# Reading a Nanobody Interface on a Bacterial PIN Domain

The target is a PIN domain-containing protein from bacteria; many PIN domains are nucleases. The binder is a nanobody, a single antibody domain that reaches its target mainly through three loops, CDR1, CDR2 and CDR3.

Target sequence: MRLLLDTHVLIWWWTDRSLLPDTIDQMIESGADRIFVSSVNAWEIATKARLGKLPQLLPYLDRYEAAVLDADFKPLNLTMAHGLRAGAYDAPHRDPFDRMLAAQAELEGLTLLTRDPAFAAFPCQTLWHQPMLSEKRLTYRS

Starting binder sequence: QVQLQESGGGLVQAGGSLRLSCAASGSSISNYVAGWYRQAPGKQREFVAISHDGKLIYAGSVKGRFTISRDNAKNTVYLQMNSLEPEDTAVYYCNVFRDFRGYWGQGTQVTVSA

The predicted pose of the binder on its target:
């Protein structure tokens, strides 16, 4: 699959992997899927670090791009088309970070890896850990 | 690879004090961001205090009551917890973090009775 990470998923991957369900953690680690990280993730992380919400990451922000490459994640730049789509959604959801991620997922054909049910308001595909039956089904879908 | 072991938790009355210790093994933690986090029942793990390169940062709810310190010769991080309140009840976790890699301890329970 071609997966786009929600910012919280990327934060947990680097800071506290126990917050990821085992299926999600293995999906990111296995290298079987192409993992994309957005410029929007970087902006939100840098903002949270500056505001004191991610104090352990603040000293390492200058190494952020190297960390993305070391994880074999694919950087995804924000385009004018992504911005226009994000602004155009007729949905009550107001968070500009989430709207931009939804637009990138929709336009680039990516599945957004997120547990936030608010993304159901957008036409993008989302994924979070599979139920037991869905998990067995994914195992047999080679 | 770094392994962390917390100790010093327990039951204490409101207004009391506890000192938490976090012993690291496997590698020196002198170059790490060292910190304490806590998780109350039904809540997300939250930041309490960190120490990095001589700088100390505290969550607003614990500032002035808690003190983080470290002894690099003993490879150990401490949290001195004074004027404890019932809302400080949580599992306390030690963490060390460097260059987008972190290690966690198993946690130690702190319970503050009214």
């Amino acid at each position: 699959m071609r997966l786009l990470l929600d910012t919280h998923v990327l934060i947990w991957w680097w800071t506290d992997r126990s917050l990821l369900p085992d299926t999600i953690d293995q999906m990111i680690e296995s290298g079987a899927d192409r993992i994309f990280v957005s410029s929007v993730n970087a902006w939100e992380i840098a903002t949270k670090a500056r505001l004191g919400k991610l104090p352990q990451l603040l000293p390492y922000l200058d190494r952020y791009e190297a960390a993305v490459l070391d994880a074999d994640f694919k950087p995804l730049n924000l385009t004018m088309a992504h911005g226009l789509r994000a602004g155009a959604y007729d949905a009550p959801h107001r968070d500009p970070f989430d709207r931009m991620l939804a637009a990138q997922a929709e336009l680039e054909g990516l599945t957004l890896l997120t547990r936030d049910p608010a993304f159901a308001a957008f036409p993008c595909q989302t994924l979070w850990h599979q139920p037991m039956l869905s998990e067995k089904r994914l195992t047999y879908r080679s | 690879q770094v392994q962390l072991q917390e100790s010093g938790g327990g039951l204490v009355q409101a207004g009391g004090s506890l000192r938490l210790s976090c012993a690291a093994s496997g590698s020196s933690i002198s170059n790490y961001v060292a910190g304490w986090y806590r998780q109350a029942p039904g809540k997300q793990r939250e930041f309490v205090a960190i120490s990095h390169d001589g700088k100390l940062i505290y969550a607003g709810s614990v500032k002035g009551r808690f003190t983080i310190s470290r002894d690099n010769a003993k490879n150990t991080v401490y949290l001195q917890m004074n004027s404890l309140e019932p809302e400080d009840t949580a599992v306390y976790y030690c963490n060390v973090f460097r260059d987008f890699r972190g290690y966690w301890g198993q946690g130690t329970q702190v319970t503050v009775s009214a």

Residues are numbered sequentially along each chain, not by an antibody scheme. Every structure and outcome below is computed, not measured, so whether any of these binders really binds is unknown.

The target site combines helix residues, including W14, T15, Y64 and A67, with a loop running from P55 to R63. It offers aromatic rings, prolines, exposed backbone and two useful charges, D16 and R63. In the starting model, binder F100 lies among W14, L57, Y60, R63, Y64 and A67, while binder D99 forms a salt bridge with R63 and binder R45 another with D16.

Each variant is compared with the parent sequence, the best design so far. A variant predicted to be better becomes the new parent; otherwise the parent stays.

## CDR3 against the aromatic patch

The first variant combines V33L in CDR1 with F100P in CDR3. Binder V33 touches target Q56 and Y60; binder F100 fills the patch described above. Evaluate how V33L with F100P affects this binder compared with the parent sequence.

Prediction: it probably underperforms the parent by a wide margin. The model gives neither new residue a reliable placement, so no new contacts can be read. Proline has no aromatic ring to replace phenylalanine's, a likely reason, though the pair was tested together.

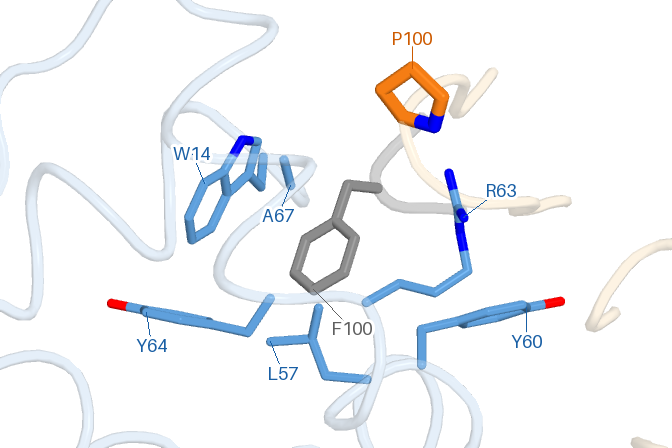
F100P laid onto the earlier design's pose, with the old side chain gray, the new one orange and target residues W14, L57, Y60, R63, Y64 and A67 blue. The close-ups each come from a single predicted structure, whose polar contacts are dashed; the discussion ignores those that don't recur across predictions.

The next variant carries I57T in CDR2 and G102S in CDR3. Binder I57 has no steady contact, and G102 only grazes target W14. Does this pair strengthen or weaken the complex with the target?

Prediction: strengthens it. S102 now hydrogen-bonds to the backbone of target T15 and rests against that residue, while T57 still touches nothing steadily. The serine hydroxyl, which glycine lacks, is the likelier source of the gain. Both substitutions carry forward, although V33 loses its contact with Y60.

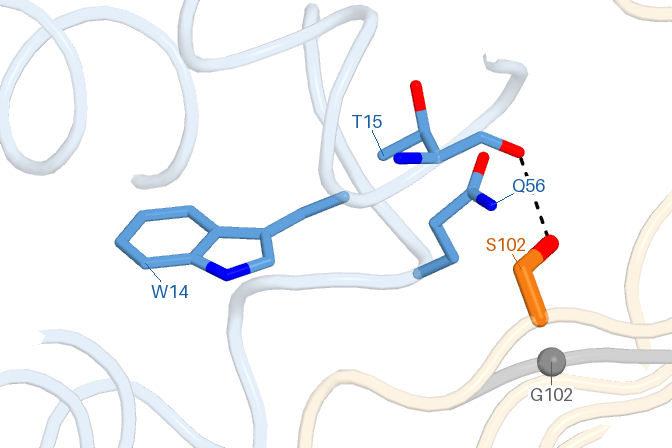
G102S beside target residues W14, T15 and Q56.

Now V33T joins F100L. In the new parent, V33 touches only target Q56, and F100 still fills the aromatic patch. After these substitutions, how well does this binder bind?

Prediction: probably far less well than before. T33 gains a hydrogen bond to target Y60, but L100 keeps only W14, Y60 and A67, losing L57, R63 and Y64. New hydrogen bonds from R45 to S18 and from the F97 backbone to Y60 do not rescue the prediction. Leucine is greasy but not aromatic, which may be what matters here. The parent is unchanged.

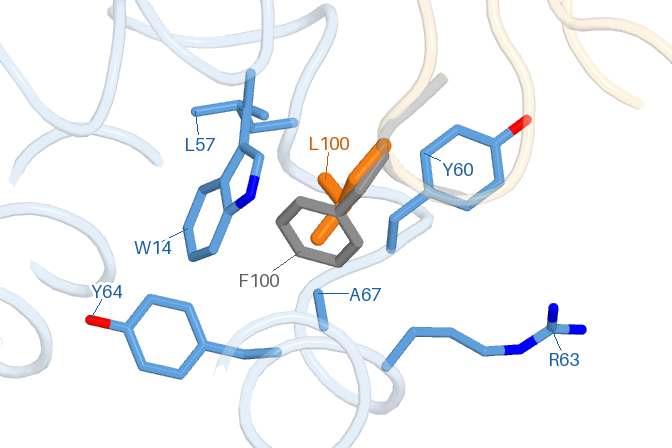
F100L among target residues W14, L57, Y60, R63, Y64 and A67.

Another variant pairs N95H with F100P. Binder N95 lightly brushes target T15 and Q56; F100 has its usual broad contacts. True or false: this variant binds the target less tightly than the parent sequence does.

Prediction: true, it binds far less tightly. Neither new side chain has a trustworthy position. Loss of the ring at 100 is again a plausible cause, but histidine's share cannot be separated. The parent stays.

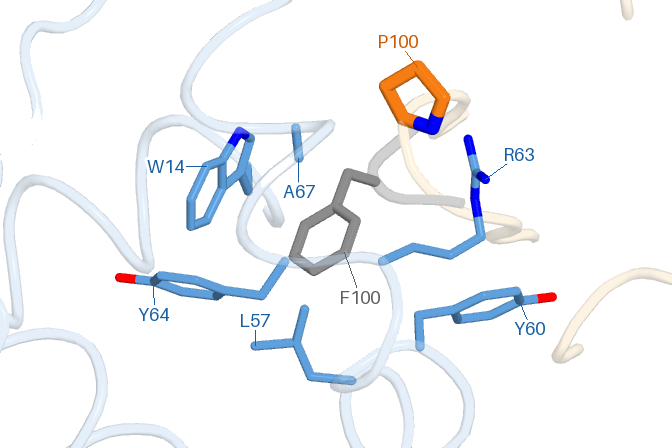
F100P laid onto the earlier design's pose, near target residues W14, L57, Y60, R63, Y64 and A67.

## The T15 edge and the neighboring loop

Here H52A in CDR2 comes with S102G in CDR3. Binder H52 rests on target P59, and S102 holds the backbone of T15. Does this pair make the nanobody a better binder?

Prediction: no, a worse one. A52 and G102 make no steady contacts, although V33 regains Y60. Glycine has no side chain with which to hydrogen-bond to T15, a likely contributor; the loss at P59 may also count. The parent keeps H52 and S102.

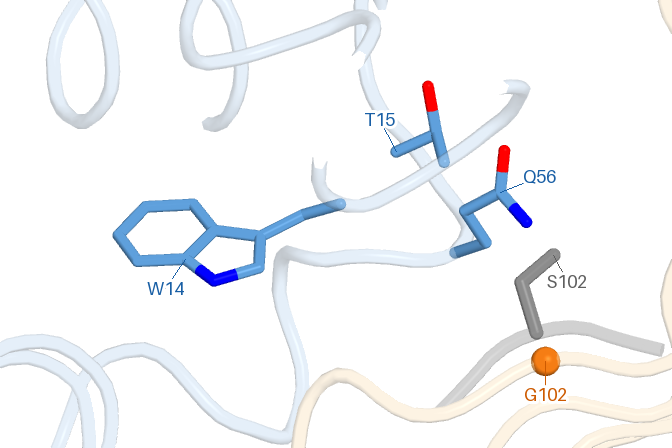
S102G beside target residues W14, T15 and Q56.

F97W and S102T come next. Binder F97 touches target T15, Q56, L57 and Y60, and S102 bonds to the T15 backbone. We would like to know, if possible, whether this variant should be considered a downgrade from the parent sequence.

Prediction: yes, a large downgrade. The model cannot place either replacement reliably. Both are bulkier than what they replace, so crowding is a reasonable suspicion, not a demonstrated cause. Neither is kept.

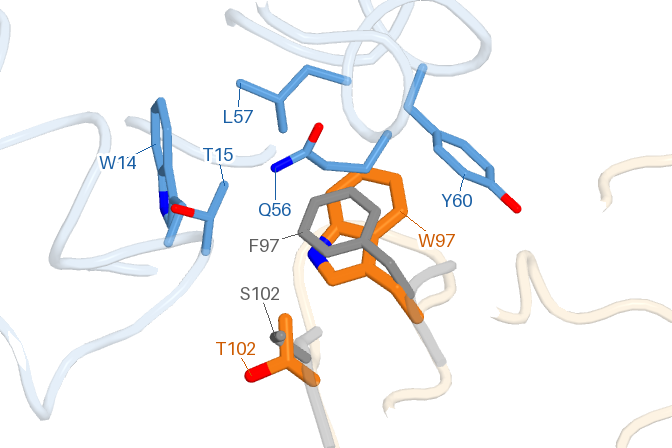
F97W and S102T near target residues W14, T15, Q56, L57 and Y60.

The following variant changes V33I, N95D and F100M together. Binder V33 touches target Q56, N95 brushes T15 and Q56, and F100 spans the aromatic patch. Evaluate how the trio affects this binder compared with the parent sequence.

Prediction: it probably falls far short of the parent. The binder shifts on the target, I33 and D95 lose steady contact, and M100 retains only W14 and Y60. R98 also leaves Y60. Methionine's lack of an aromatic ring may contribute, but three simultaneous changes prevent a firm assignment. The parent remains.

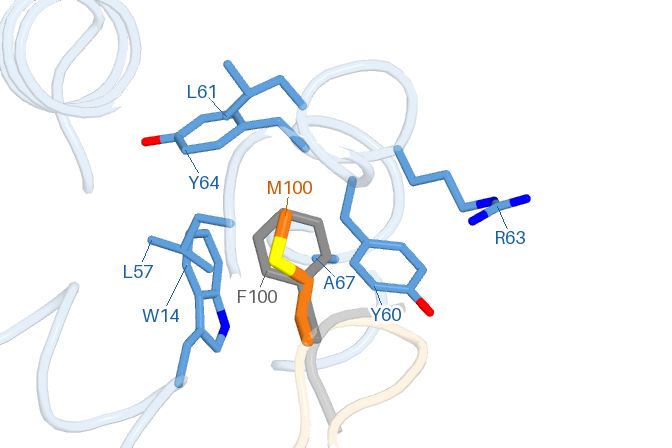
F100M near target residues W14, L57, Y60, L61, R63, Y64 and A67.

In CDR1, N31Y is paired with V33L. Binder N31 grazes target Y60, and V33 touches Q56. Does the pair strengthen or weaken the complex with the target?

Prediction: does neither. Y31 still only grazes Y60, and L33 still touches Q56. Valine and leucine are both nonpolar, which fits the unchanged contact. With no gain predicted, the parent keeps N31 and V33.

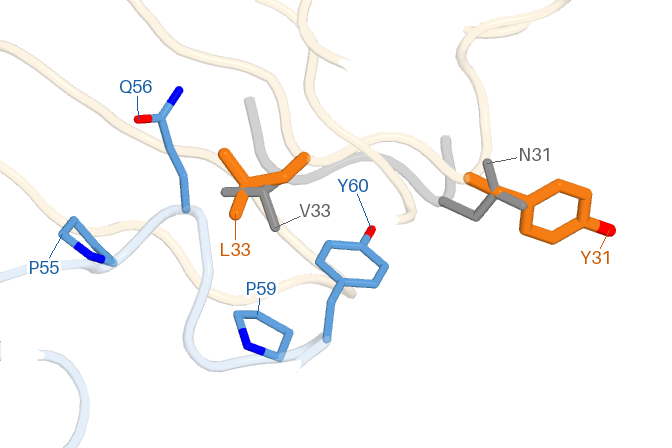
V33L and N31Y near target residues P55, Q56, P59 and Y60.

## Between Y60 and the Q56 loop

This variant joins R98K to F100I. Binder R98 lies on target Y60, next to the broad F100 contact. After both substitutions, how well does this binder bind?

Prediction: probably far less well than before. K98 barely reaches Y60, and I100 loses L57 and Y64. Hydrogen bonds from Y37 to Q56 and from W104 to the T15 backbone disappear, despite new contacts from V33 to Y60, Q44 to L19 and R45 to S18. Isoleucine, like leucine, cannot supply an aromatic face, a likely weakness. The parent stands.

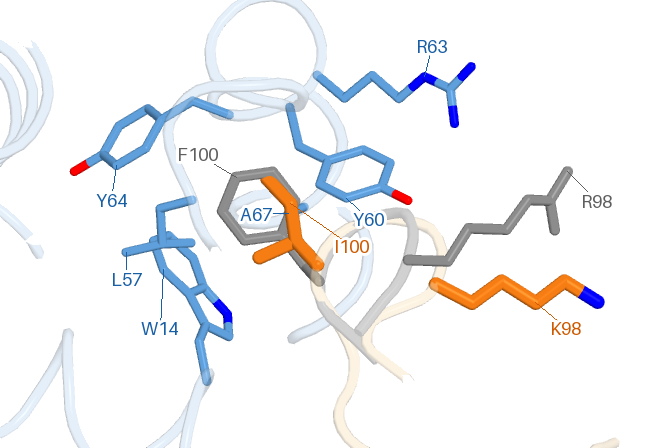
F100I and R98K among target residues W14, L57, Y60, R63, Y64 and A67.

I50V in CDR2 now accompanies F97T in CDR3. Binder I50 rests on target P55; F97 touches T15, Q56, L57 and Y60. True or false: this variant binds the target less tightly than the parent sequence does.

Prediction: false; binding is roughly equal. V50 keeps P55. T97 keeps Q56 and Y60, adding a hydrogen bond from its own backbone to Y60. S102 loses its bond to T15, but V33 gains P59 and Y60, so gains may offset losses. The parent is retained.

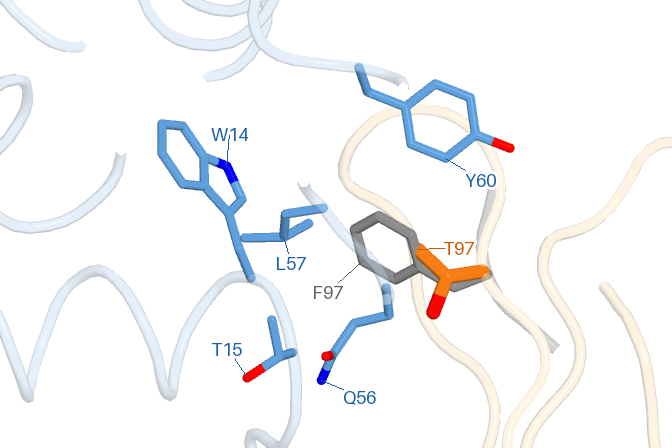
F97T near target residues W14, T15, Q56, L57 and Y60.

Three substitutions now come together: N31Y, V33I and N95Q. Binder N31 grazes target Y60, V33 touches Q56, and N95 brushes T15 and Q56. Does this combination make a better binder?

Prediction: yes, it does. Q95 hydrogen-bonds to Q56 and to the backbone of T15, while I33 covers Q56 and P59; Y31 still only grazes Y60. Glutamine's longer polar side chain probably helps it reach these partners. S102 also bonds to the W14 backbone, and R45 to S18, while W104 loses its T15 bond. All three substitutions enter the new parent, with their individual credit unresolved.

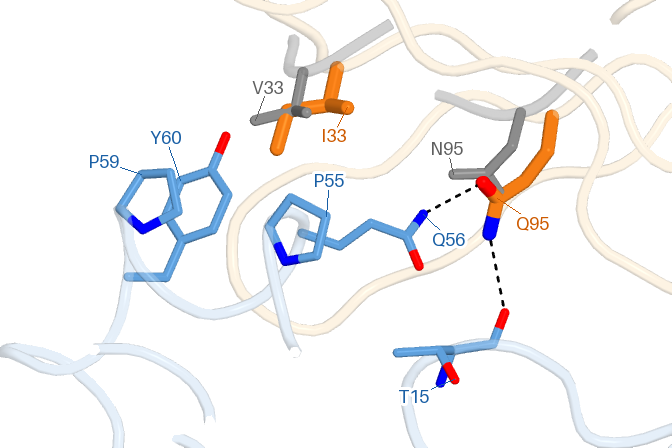
V33I and N95Q near target residues T15, P55, Q56, P59 and Y60.

## The R63 corner and the W14 backbone

D99N, F100I and S102D alter three nearby CDR3 positions. Binder D99 pairs with target R63, F100 fills the aromatic patch, and S102 bonds to the backbones of W14 and T15. We would like to know, if possible, whether this variant should be considered a downgrade from the parent sequence.

Prediction: yes, a severe downgrade. None of the three replacements has a dependable placement. Neutral asparagine cannot form a salt bridge with R63, one probable cost among several possible ones. The parent is kept.

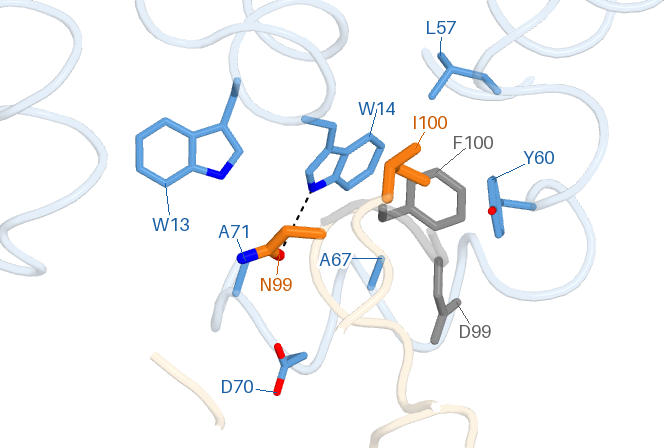
F100I and D99N near target residues W13, W14, L57, Y60, A67, D70 and A71.

The next set is I50Q, R98W and S102Y. Binder I50 touches target P55, R98 lies on Y60, and S102 bonds to the W14 and T15 backbones. Evaluate how these substitutions affect the binder compared with the parent sequence.

Prediction: it probably underperforms the parent by a large margin. No reliable contacts emerge for the new residues. Tyrosine is much larger than serine and may not fit at 102, but the contacts cannot isolate a culprit. None carries forward.

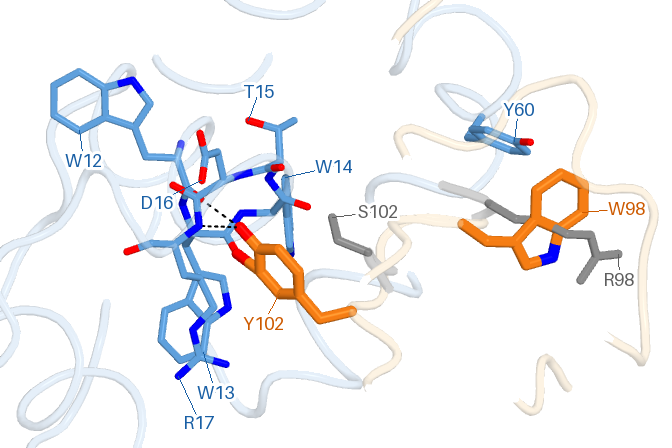
S102Y and R98W near target residues W12, W13, W14, T15, D16, R17 and Y60.

## CDR1 over the proline loop

I33F in CDR1 is joined by L56T in CDR2. Binder I33 touches target Q56 and P59, whereas L56 touches nothing steadily. Does this pair strengthen or weaken the complex with the target?

Prediction: strengthens it. F33 covers P55, Q56, P59 and Y60; T56 remains without a steady contact. The broad aromatic ring probably explains much of the gain, even though Y37 loses its bond to Q56 and H52 leaves P59. Both substitutions join the parent.

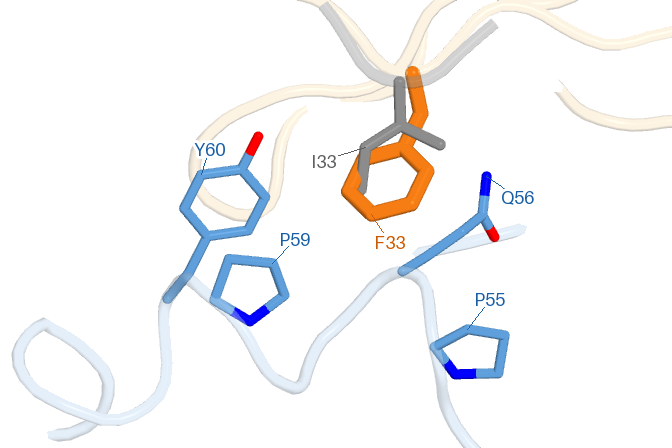
I33F near target residues P55, Q56, P59 and Y60.

F33Y is then combined with F97P. Binder F33 has the four loop contacts just described, and F97 touches target T15, Q56, L57 and Y60. After these substitutions, how well does this binder bind?

Prediction: probably far less well than before. Neither residue is placed with confidence. Proline's rigidity is a plausible problem at 97, but the effect of tyrosine at 33 remains unknown. The parent keeps both phenylalanines.

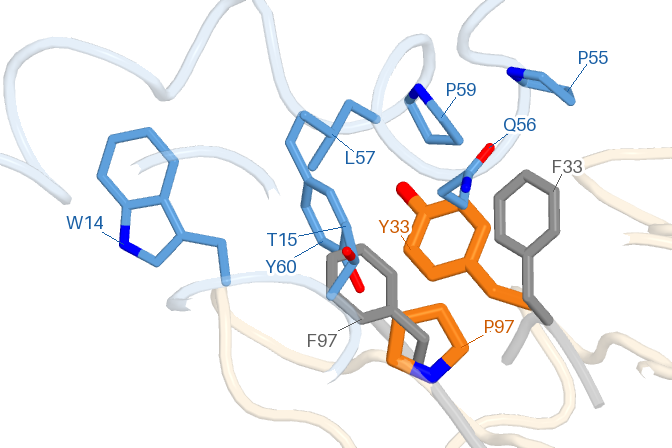
F33Y and F97P near target residues W14, T15, P55, Q56, L57, P59 and Y60.

## Around Y60 and R63

R98K returns, this time with F100Y. Binder R98 touches target Y60, and F100 covers W14, L57, Y60, R63, Y64 and A67. True or false: this variant binds the target less tightly than the parent sequence does.

Prediction: false; binding is roughly equal. K98 stays on Y60, and Y100 keeps every F100 contact while adding a hydrogen bond to the Y60 backbone. Tyrosine preserves the aromatic ring, which fits the result. With no overall gain, the parent keeps R98 and F100.

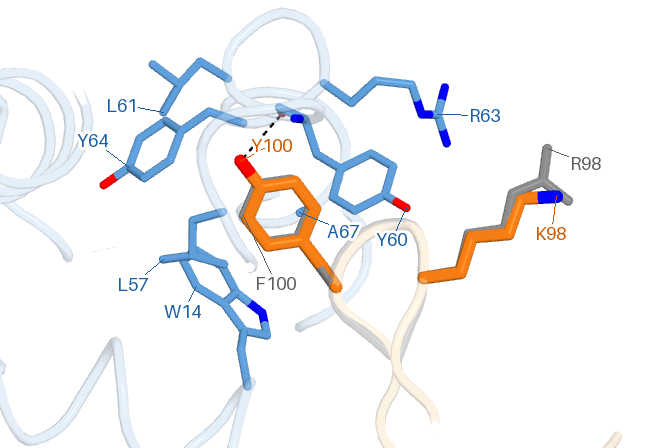
F100Y and R98K near target residues W14, L57, Y60, L61, R63, Y64 and A67.

Another variant brings together Y31M, F33Q and D99W. Binder Y31 grazes target Y60, F33 covers P55 through Y60, and D99 pairs with R63. Does this trio make the nanobody a better binder?

Prediction: no, a much worse one. Q33 bonds to the Q56 backbone and touches Y60, but loses P55 and P59. W99 touches Y60 and R63 without the salt bridge; M31 still only grazes Y60. Losing the negative charge opposite R63 is a likely cost, despite new contacts from Y37, H52 and the F97 backbone. The parent stays.

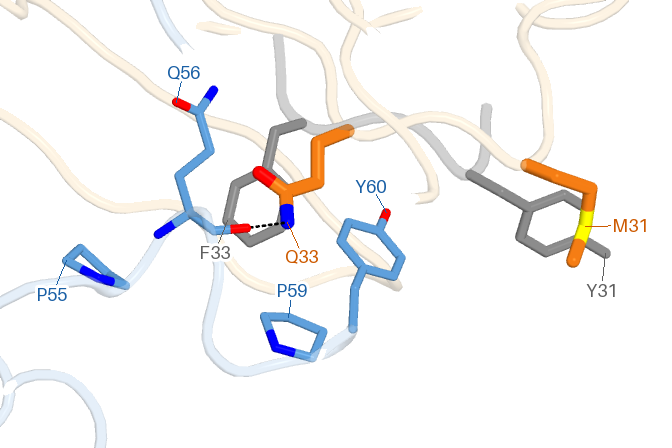
F33Q and Y31M near target residues P55, Q56, P59 and Y60.

Finally, Y31I is paired with S102G. Binder Y31 grazes target Y60, and S102 bonds to the W14 and T15 backbones. We would like to know, if possible, whether this variant should be considered a downgrade from the parent sequence.

Prediction: yes, a large downgrade. I31 has no steady contact. G102 retains a backbone-to-backbone bond with W14 but cannot offer serine's hydroxyl, a likely loss. F33 also leaves P59 and Y60, and Q44 leaves L19, while Y32 gains P59. The parent is unchanged.

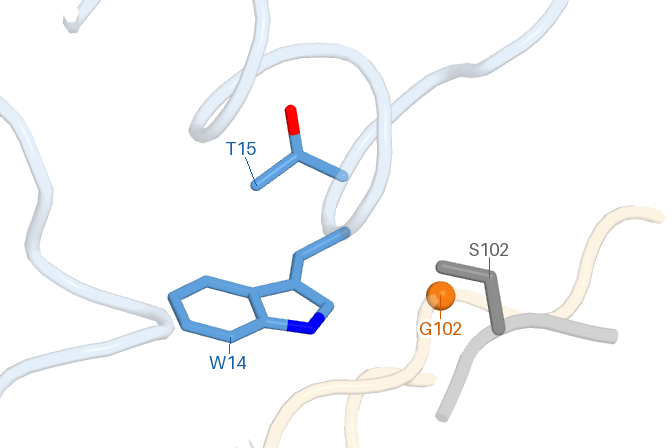
S102G beside target residues W14 and T15.

## What this target wants from a binder

The best design is the parent established by I33F with L56T. It is predicted to be far better than the start, from which it differs by N31Y, V33F, L56T, I57T, N95Q and G102S.

Final binder sequence: QVQLQESGGGLVQAGGSLRLSCAASGSSISYYFAGWYRQAPGKQREFVAISHDGKTTYAGSVKGRFTISRDNAKNTVYLQMNSLEPEDTAVYYCQVFRDFRSYWGQGTQVTVSA

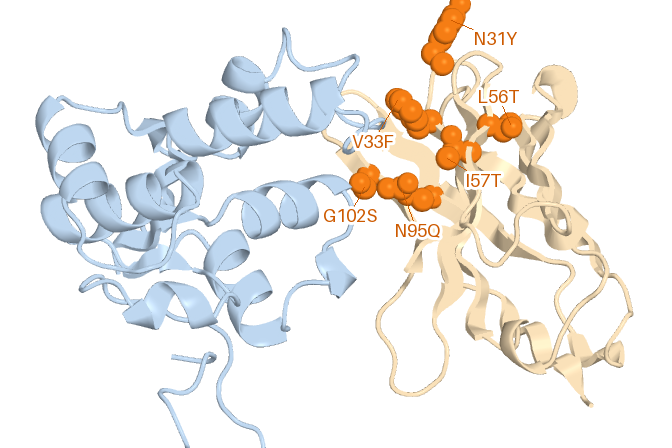
The whole final complex, with the target pale blue, the binder pale orange and the side chains that differ from the start shown as orange spheres.

The predictions favor an aromatic residue at binder position 100, facing W14, Y60 and Y64: tyrosine is tolerated, while every variant with proline, leucine, methionine or isoleucine fares far worse, always alongside other changes. Position 33 favors a broad nonpolar side chain over P55, Q56, P59 and Y60, with phenylalanine the best supported.

At 102, serine suits the W14 and T15 backbones; glycine, larger residues and aspartate all appear in losing combinations. Glutamine at 95 is favored for its bonds to T15 and Q56. Aspartate at 99 matches the positive charge of R63, and variants without it do badly. R45 offers the opposite match to D16, though it was never varied.

Position 97 is less clear: threonine is tolerated alongside I50V, whereas tryptophan and proline occur in failed combinations. Lysine at 98 is acceptable when 100 stays aromatic. The safest course the predictions suggest is to preserve the ring at 100, the charge at 99 and the small hydroxyl at 102, then seek wider nonpolar cover over the proline loop.